The target is an unannotated protein from Actinomycetota.

Target sequence: MLKGRRMAFDYGDARIGIAISDMDGLLAVPLATVKNVLETRENELRALVAEYSPIHLYVGRPLHLSGKEGESSAKAQAFSELLKDITGIPVSLIDERLSTVSAARALKEAGRTAKQARKVIDEAAAVEILEMALNAEKAKR

Starting minibinder sequence: DDEEEEEKALKFLKKIFERQAKKVMKYIKNPSLIKLLKKLFKKLIKYGFKIGVPFNHYEKRFLIFLQ

The predicted pose of the binder on its target:
Amino acid sequence: MLKGRRMAFDYGDARIGIAISDMDGLLAVPLATVKNVLETRENELRALVAEYSPIHLYVGRPLHLSGKEGESSAKAQAFSELLKDITGIPVSLIDERLSTVSAARALKEAGRTAKQARKVIDEAAAVEILEMALNAEKAKR
Amino acid sequence: DDEEEEEKALKFLKKIFERQAKKVMKYIKNPSLIKLLKKLFKKLIKYGFKIGVPFNHYEKRFLIFLQ
Repeated sequence: MLKGRRMAFDYGDARIGIAISDMDGLLAVPLATVKNVLETRENELRALVAEYSPIHLYVGRPLHLSGKEGESSAKAQAFSELLKDITGIPVSLIDERLSTVSAARALKEAGRTAKQARKVIDEAAAVEILEMALNAEKAKR
Repeated sequence: DDEEEEEKALKFLKKIFERQAKKVMKYIKNPSLIKLLKKLFKKLIKYGFKIGVPFNHYEKRFLIFLQ
């Protein structure tokens, strides 16, 4: 695998969960949660990306079997384009159908998440997205 | 309820830790991997302490390993 950190994002309307890898792309760990507020999110995302200097960014593409699939996927696509614009780093979408991301997302949707649990759940979803991305990179070898 | 959601979140974080810890053991204690695992462990301990849940087996072994 190419040397460098990878970063993954679980995009949500209220919050963005973020995970980071090591330089060899072997581990995926939670990093941070960014509030999805138009006035502040770009600066926060820029600062995180500058601090860790990832070589590739990954954004989860939500799976919906109901009639709202296009809206959620469009939001993830738009967010990936924003990330590319503000960082200049390649961004790929990760299809969430093939991971445990659905379980983390179901927890987020099942209840009004306690404040203490919100960051953990958002960041856990981002870790699962990153694990999928890392496994896909390894499979291309 | 809040307590149930907090415990489910802790279970997710513990599963992430266990999965990464297994990788670290596989890669012969690579120092850069250990640094990331330490950060994850600190996050796990902080959250578990905040919600009053004790360490599991992997957390206790990793704590000893870090010593």

All structures and binding effects here are computed predictions that experiments would have to confirm.

## Trial 1: Glu6Phe

Glu6, in the binder's first helix, only grazes the target's Ala114, Gln116 and Ala117. Would you rate Glu6Phe as positive, negative or null for predicted affinity?

Null, most likely, so the starting design remains the incumbent. The binder shifts and Phe6 meets target Leu107, while binder Lys8 loses that residue. Gains and losses seem to cancel.

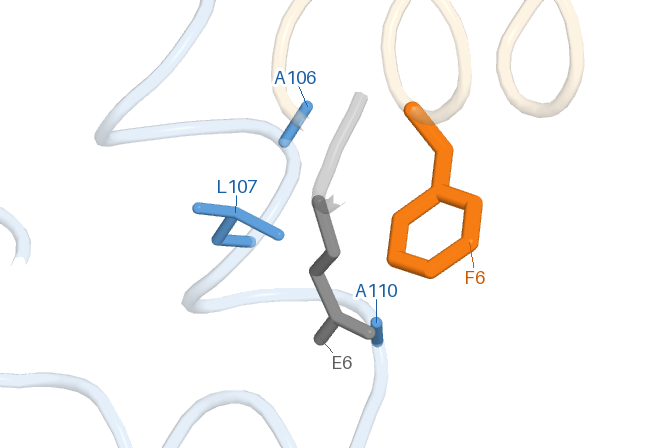
Glu6Phe near target Ala106, Leu107 and Ala110, with the old side chain gray, the new one orange and target residues blue. The close-ups each come from a single predicted structure, whose polar contacts are dashed; the text counts only contacts that most of the models share.

## Trial 2: Lys43Arg

In the binder's second helix, Lys43 rests on target Pro30 and forms a salt bridge with Glu123, close to the target's like-charged Lys119. How would Lys43Arg change the interaction?

By prediction, it likely wouldn't, and the incumbent stays. Arg43 loses the Pro30 contact but keeps the salt bridge, suggesting that either positive side chain serves.

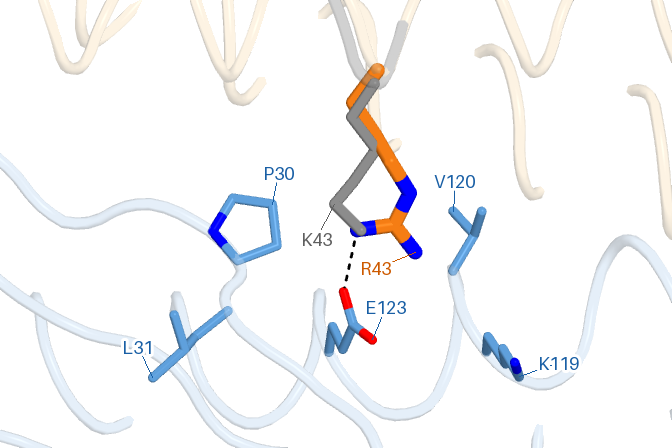
Lys43Arg beside target Pro30, Lys119 and Glu123.

## Trial 3: Phe12Ser and Tyr27His

The binder's first-helix Phe12 lies against target Ala103, Ala104 and Leu107, and its loop residue Tyr27 against target Leu26. Is complex formation favoured or disfavoured by Phe12Ser with Tyr27His?

Strongly disfavoured in the model, which finds no reliable placement for the binder. Losing phenylalanine's broad nonpolar face is a plausible cause, though the two mutations cannot be separated.

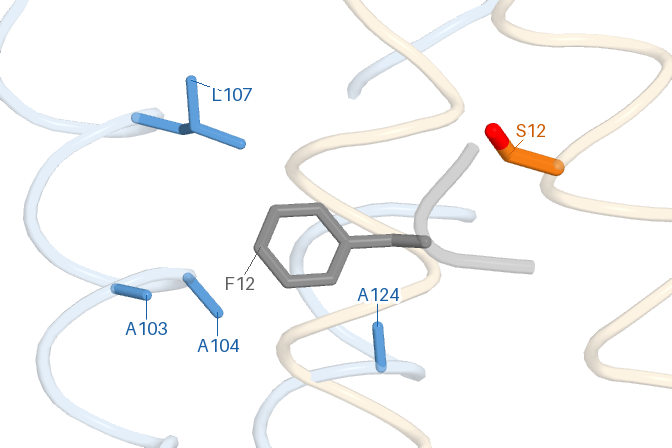
Phe12Ser with target Ala103, Ala104, Leu107 and Ala124.

## Trial 4: Ile16Met

Ile16, on the binder's first helix, nestles against target Ala124 and Val127. What might Ile16Met do to recognition of the target?

Predicted recognition suffers. The pose is too uncertain to assign contacts, but flexible methionine may fit this helical surface less well than compact, branched isoleucine.

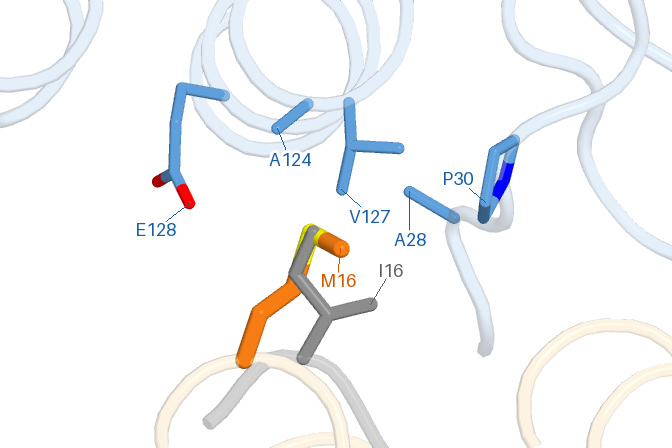
Ile16Met near target Ala124, Val127 and Glu128.

## Trial 5: Ile16Met and Leu36Tyr

Binder Ile16 still sits on target Ala124 and Val127, while Leu36, in the binder's second helix, touches target Asp22. Does Ile16Met with Leu36Tyr compromise binding?

Yes, predicted binding is severely compromised, and no dependable pose emerges. The drop exceeds that for Ile16Met alone, so the bulky tyrosine probably adds harm in this pairing.

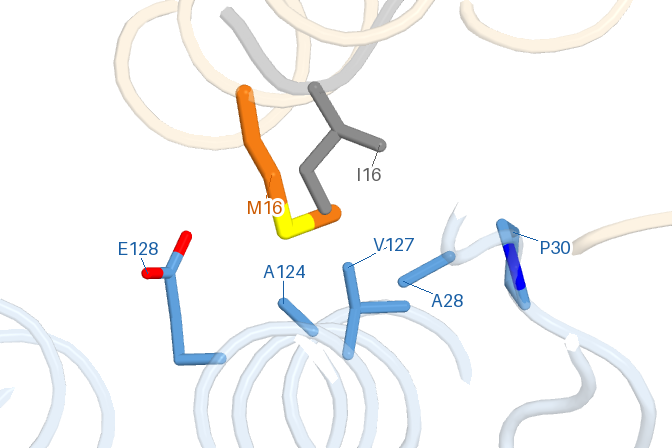
Ile16Met, one of the paired mutations, with target Ala124 and Val127.

## Trial 6: Lys23Arg

From the first helix, binder Lys23 hydrogen-bonds to the target's Leu26 backbone, touches its Leu27 and forms a salt bridge with its Glu131. How does the Lys23Arg variant bind compared with the incumbent?

It is predicted to bind far more weakly, with no trustworthy pose. Since the charge is unchanged, arginine's broader tip may be unable to satisfy the same partners together.

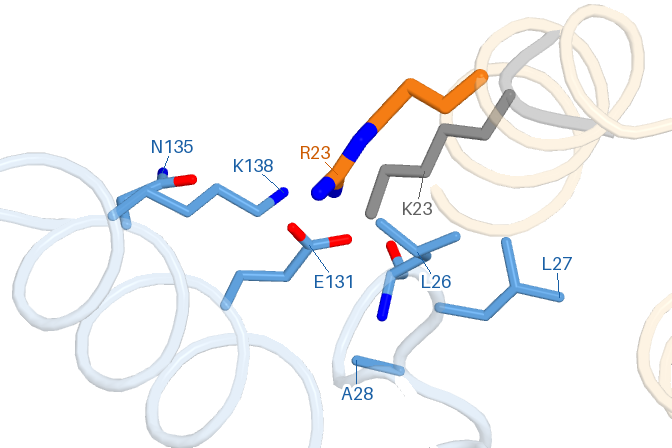
Lys23Arg among target Leu26, Leu27 and Glu131.

## Trial 7: Lys8Leu, Ala9Met, Tyr27Ala and Leu33Ile

In the binder's first helix, Lys8 touches target Leu107, and Ala9 faces target Ala117, Val120 and Ile121. Binder Tyr27 meets target Leu26, and second-helix Leu33 meets target Asp22, Leu26 and Leu27. Are Lys8Leu, Ala9Met, Tyr27Ala and Leu33Ile together positive, negative or null for affinity?

Strongly negative, the prediction says, and the binder's position becomes uncertain. Crowding at position 9 or lost packing at 27 could contribute, but no mutation can be singled out.

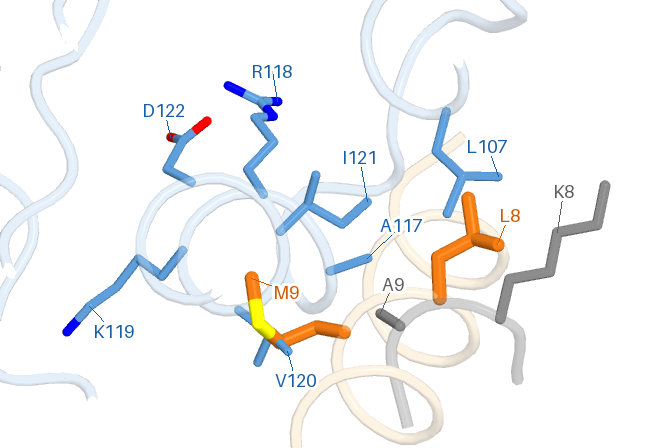
Ala9Met and Lys8Leu near target Leu107, Ala117, Val120 and Ile121.

## Trial 8: Asp1Ser

Asp1, at the binder's amino terminus, makes no lasting contact with the target. How would Asp1Ser change the interaction?

It is predicted to strengthen it, and this variant becomes the incumbent. Ser1 makes no lasting contact either, so the contacts do not explain the gain.

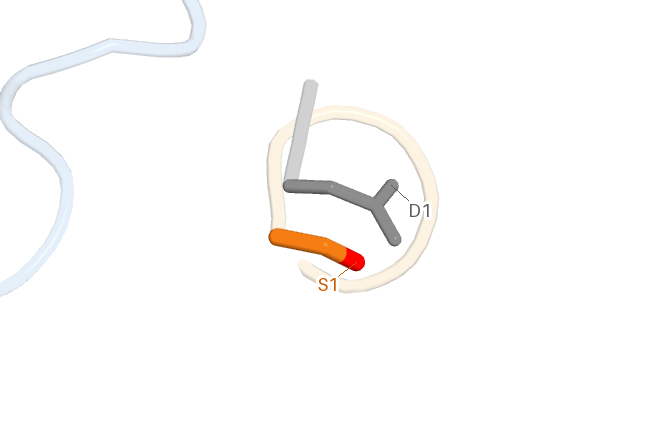
Asp1Ser, with no target residue near enough to draw.

## Trial 9: Leu33Tyr

Binder Leu33 leans on the target loop carrying Asp22, Leu26 and Leu27. Does Leu33Tyr favour or disfavour complex formation?

Modelled formation is heavily disfavoured, leaving no credible pose to inspect. The larger ring may be hard to accommodate in this particular binder sequence.

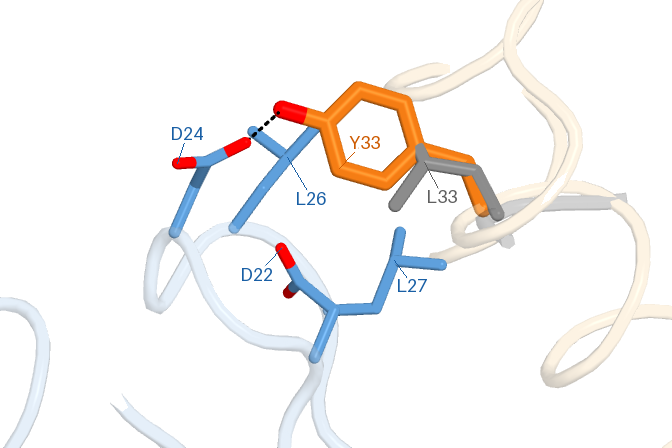
Leu33Tyr beside target Asp22, Asp24, Leu26 and Leu27.

## Trial 10: Glu5Val, Ser32Asp, Leu40Phe and Tyr47Phe

The binder's first-helix Glu5 touches target Gly111 and Ala114, hydrogen-bonding to the latter's backbone. In its second helix, Ser32 has no regular partner, Leu40 covers target Val29 and Pro30, and Tyr47 covers target Gln116, Ala117 and Val120. What do Glu5Val, Ser32Asp, Leu40Phe and Tyr47Phe do to recognition?

Predicted recognition improves, and all four enter the incumbent. Val5 settles against target Ala110, Gly111 and Ala114. Asp32 forms a salt bridge with target Arg5 and a hydrogen bond to the target's Met23 backbone, despite touching its like-charged Asp22. Phe40 keeps leucine's partners, and Phe47 retains target Ala117 and Val120. Both the new polar links and the nonpolar packing may help, but their shares are unknown.

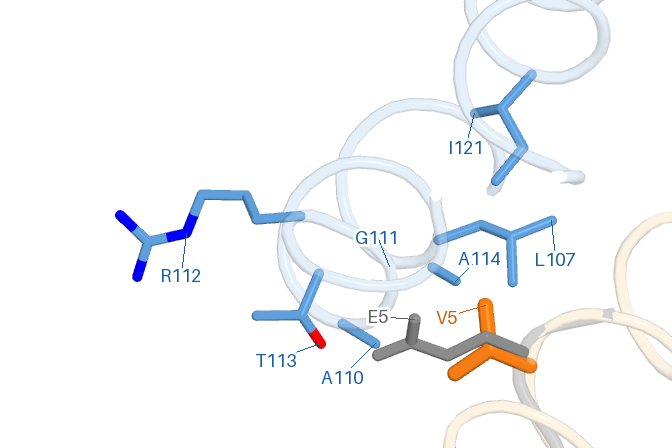
Glu5Val with target Ala110, Gly111 and Ala114.

## Trial 11: Asp2Phe and Leu33Phe

Asp2, opening the binder's first helix, hydrogen-bonds to target Thr113 and touches Ala114 beside it. Binder Leu33 still meets target Asp22, Leu26 and Leu27. Does Asp2Phe with Leu33Phe compromise binding?

Yes, computed binding weakens. Phe2 loses hold of the target, while Phe33 gives up target Leu26 and reaches its Ile20, Ser21 and Val29. Either the lost hydrogen bond or the rearranged packing could be responsible.

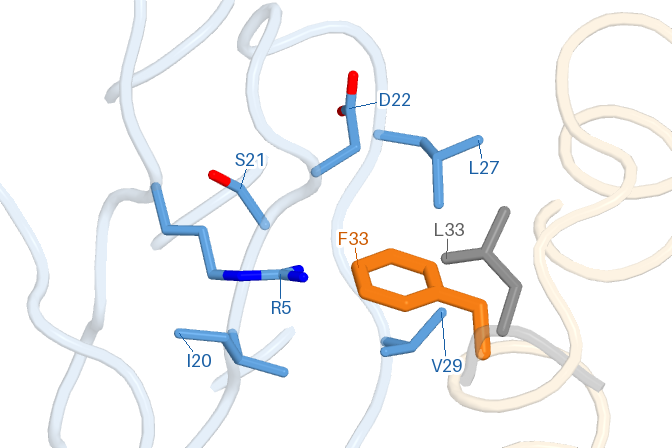
Leu33Phe among target Ile20, Ser21, Asp22, Leu27 and Val29.

## Trial 12: Leu33Tyr and Lys35Arg

Binder Leu33 has those same loop partners, target Asp22, Leu26 and Leu27, while its helix neighbour Lys35 has no steady one. How does a variant with Leu33Tyr and Lys35Arg bind compared with the incumbent?

It is predicted to bind more tightly and becomes the incumbent. Tyr33 keeps leucine's contacts and adds a hydrogen bond to target Asp24, and binder Leu37 now touches target Leu27. Arg35 sits near the target's Arg5, a like charge offering no obvious help.

Tyrosine alone fared badly in trial 9, so its value seems to depend on context, whether Arg35, the mutations from trial 10, or both.

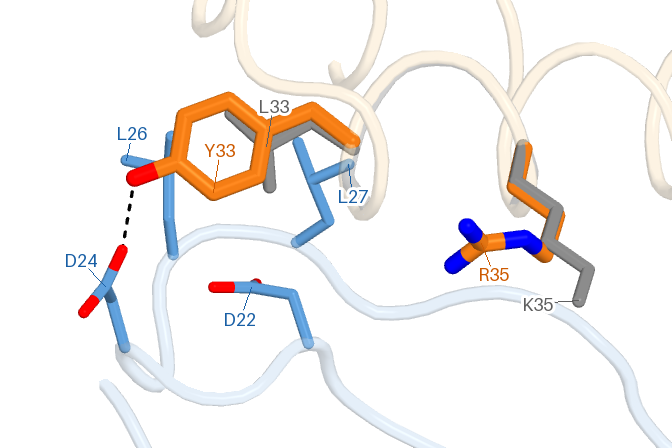
Leu33Tyr and Lys35Arg with target Asp22, Asp24, Leu26 and Leu27.

## Trial 13: Leu13Gln

Leu13, in the binder's first helix, presses on target Val120. Would you call Leu13Gln positive, negative or null for predicted affinity?

Sharply negative, most likely. Yet Gln13 touches target Val120 and Ala124 and hydrogen-bonds to the Val120 backbone. That bond probably cannot repay the cost of taking a polar amide out of water into nonpolar surroundings.

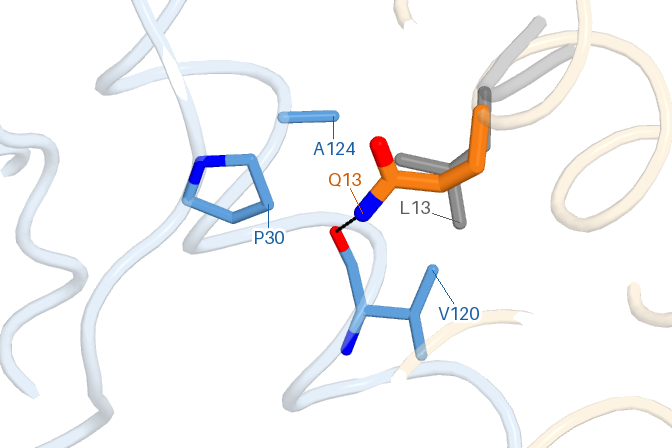
Leu13Gln near target Pro30, Val120 and Ala124.

## Trial 14: Lys39Met

The binder's second-helix Lys39 hydrogen-bonds to target Tyr52. How would Lys39Met alter the interaction?

Little change is expected, and the incumbent stays. Met39 rests against target Leu31 instead, apparently an even trade of a hydrogen bond for nonpolar contact.

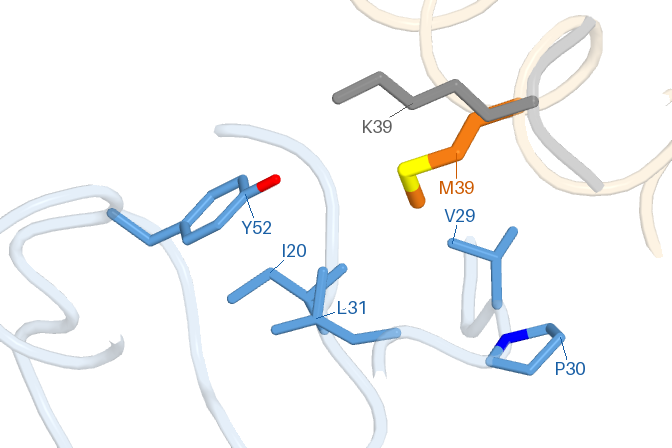
Lys39Met with target Leu31 and Tyr52.

## Trial 15: Leu13Gln and Leu66Phe

Binder Leu13 contacts target Val120, whereas Leu66, in the binder's third helix, has no consistent target contact. Is complex formation favoured or disfavoured by Leu13Gln with Leu66Phe?

Greatly disfavoured, by prediction, with no well-defined pose. Leu13Gln was already very costly alone, and Leu66Phe does not rescue it.

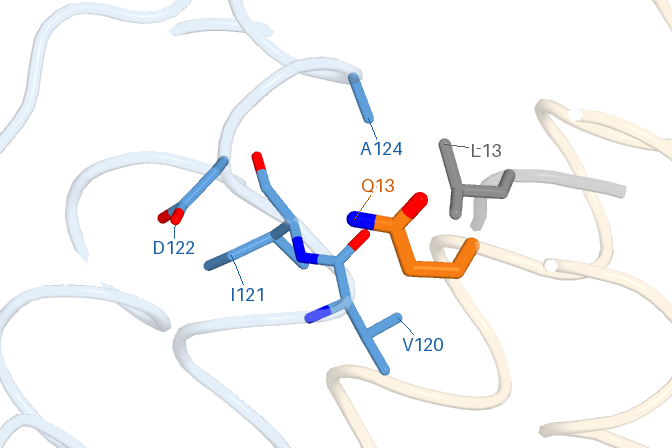
Leu13Gln beside target Val120, Ile121 and Ala124.

## Trial 16: Ile16Phe

Consider binder Ile16 again, seated on target Ala124 and Val127. How might Ile16Phe affect recognition?

Modelled recognition suffers badly. Phe16 keeps both partners, but the binder shifts, and its Asp2 loses target Thr113 and Ala114. Together with the methionine result, this suggests that the site needs isoleucine's shape as well as its hydrophobicity.

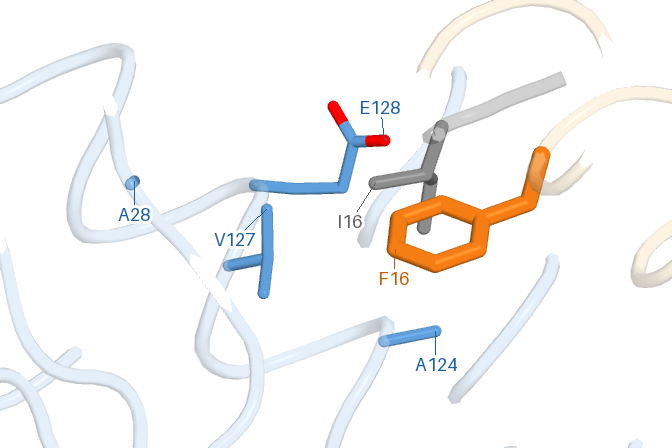
Ile16Phe with target Ala28, Ala124, Val127 and Glu128.

## Trial 17: Asp2Glu and Lys39Met

Binder Asp2 engages target Thr113 and Ala114, and binder Lys39 hydrogen-bonds to target Tyr52. Does Asp2Glu with Lys39Met compromise binding?

No, predicted binding is intact, though no better, so the incumbent stays. Glu2 keeps Ala114 but loses the hydrogen bond to Thr113, and Met39 again meets target Leu31. Neither hydrogen bond appears essential.

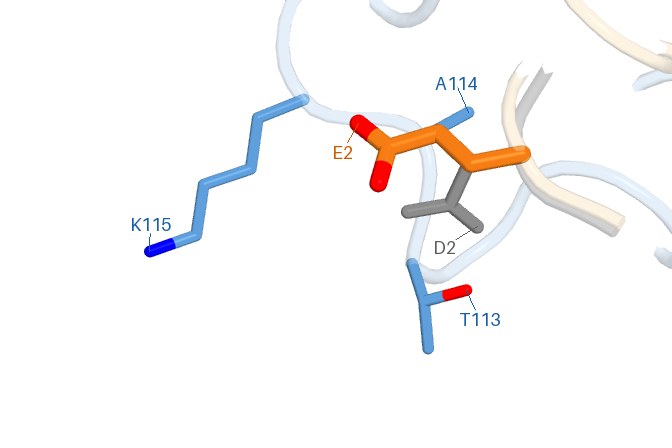
Asp2Glu near target Thr113, Ala114 and Lys115.

## What does this target want?

The best design comes from trial 12 and is predicted to bind far better than the start. It carries Asp1Ser, Glu5Val, Ser32Asp, Leu33Tyr, Lys35Arg, Leu40Phe and Tyr47Phe.

Final sequence: SDEEVEEKALKFLKKIFERQAKKVMKYIKNPDYIRLLKKFFKKLIKFGFKIGVPFNHYEKRFLIFLQ

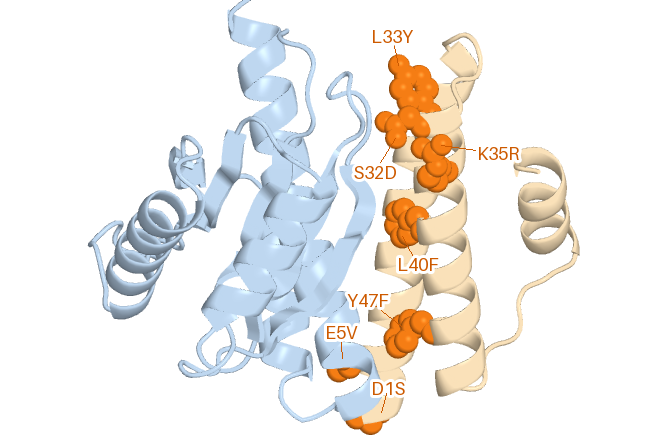
The final complex, with the target pale blue, the binder pale orange and side chains that differ from the start as orange spheres.

The predictions favour a closely fitted nonpolar face against the target's helices, built from binder Val5, Ala9, Phe12, Leu13, Ile16 and Phe47. Beside it, Phe40 covers the target's Val29 and Pro30. Positive side chains at binder positions 19, 23 and 43 pair with target glutamates, while binder Gln20 and Lys23 hydrogen-bond to the target backbone. At the target's loop from Asp22 to Leu27, the favoured design offers Asp32 and Tyr33, although that tyrosine succeeds only alongside other mutations.

Binder positions 6, 39 and 43 tolerate the substitutions tried. The predictions argue against glutamine at 13, methionine or phenylalanine at 16, arginine at 23 and, less certainly, shrinking Phe12. At the centre of this interface, they favour keeping side-chain shape and nonpolar character over simply adding contacts.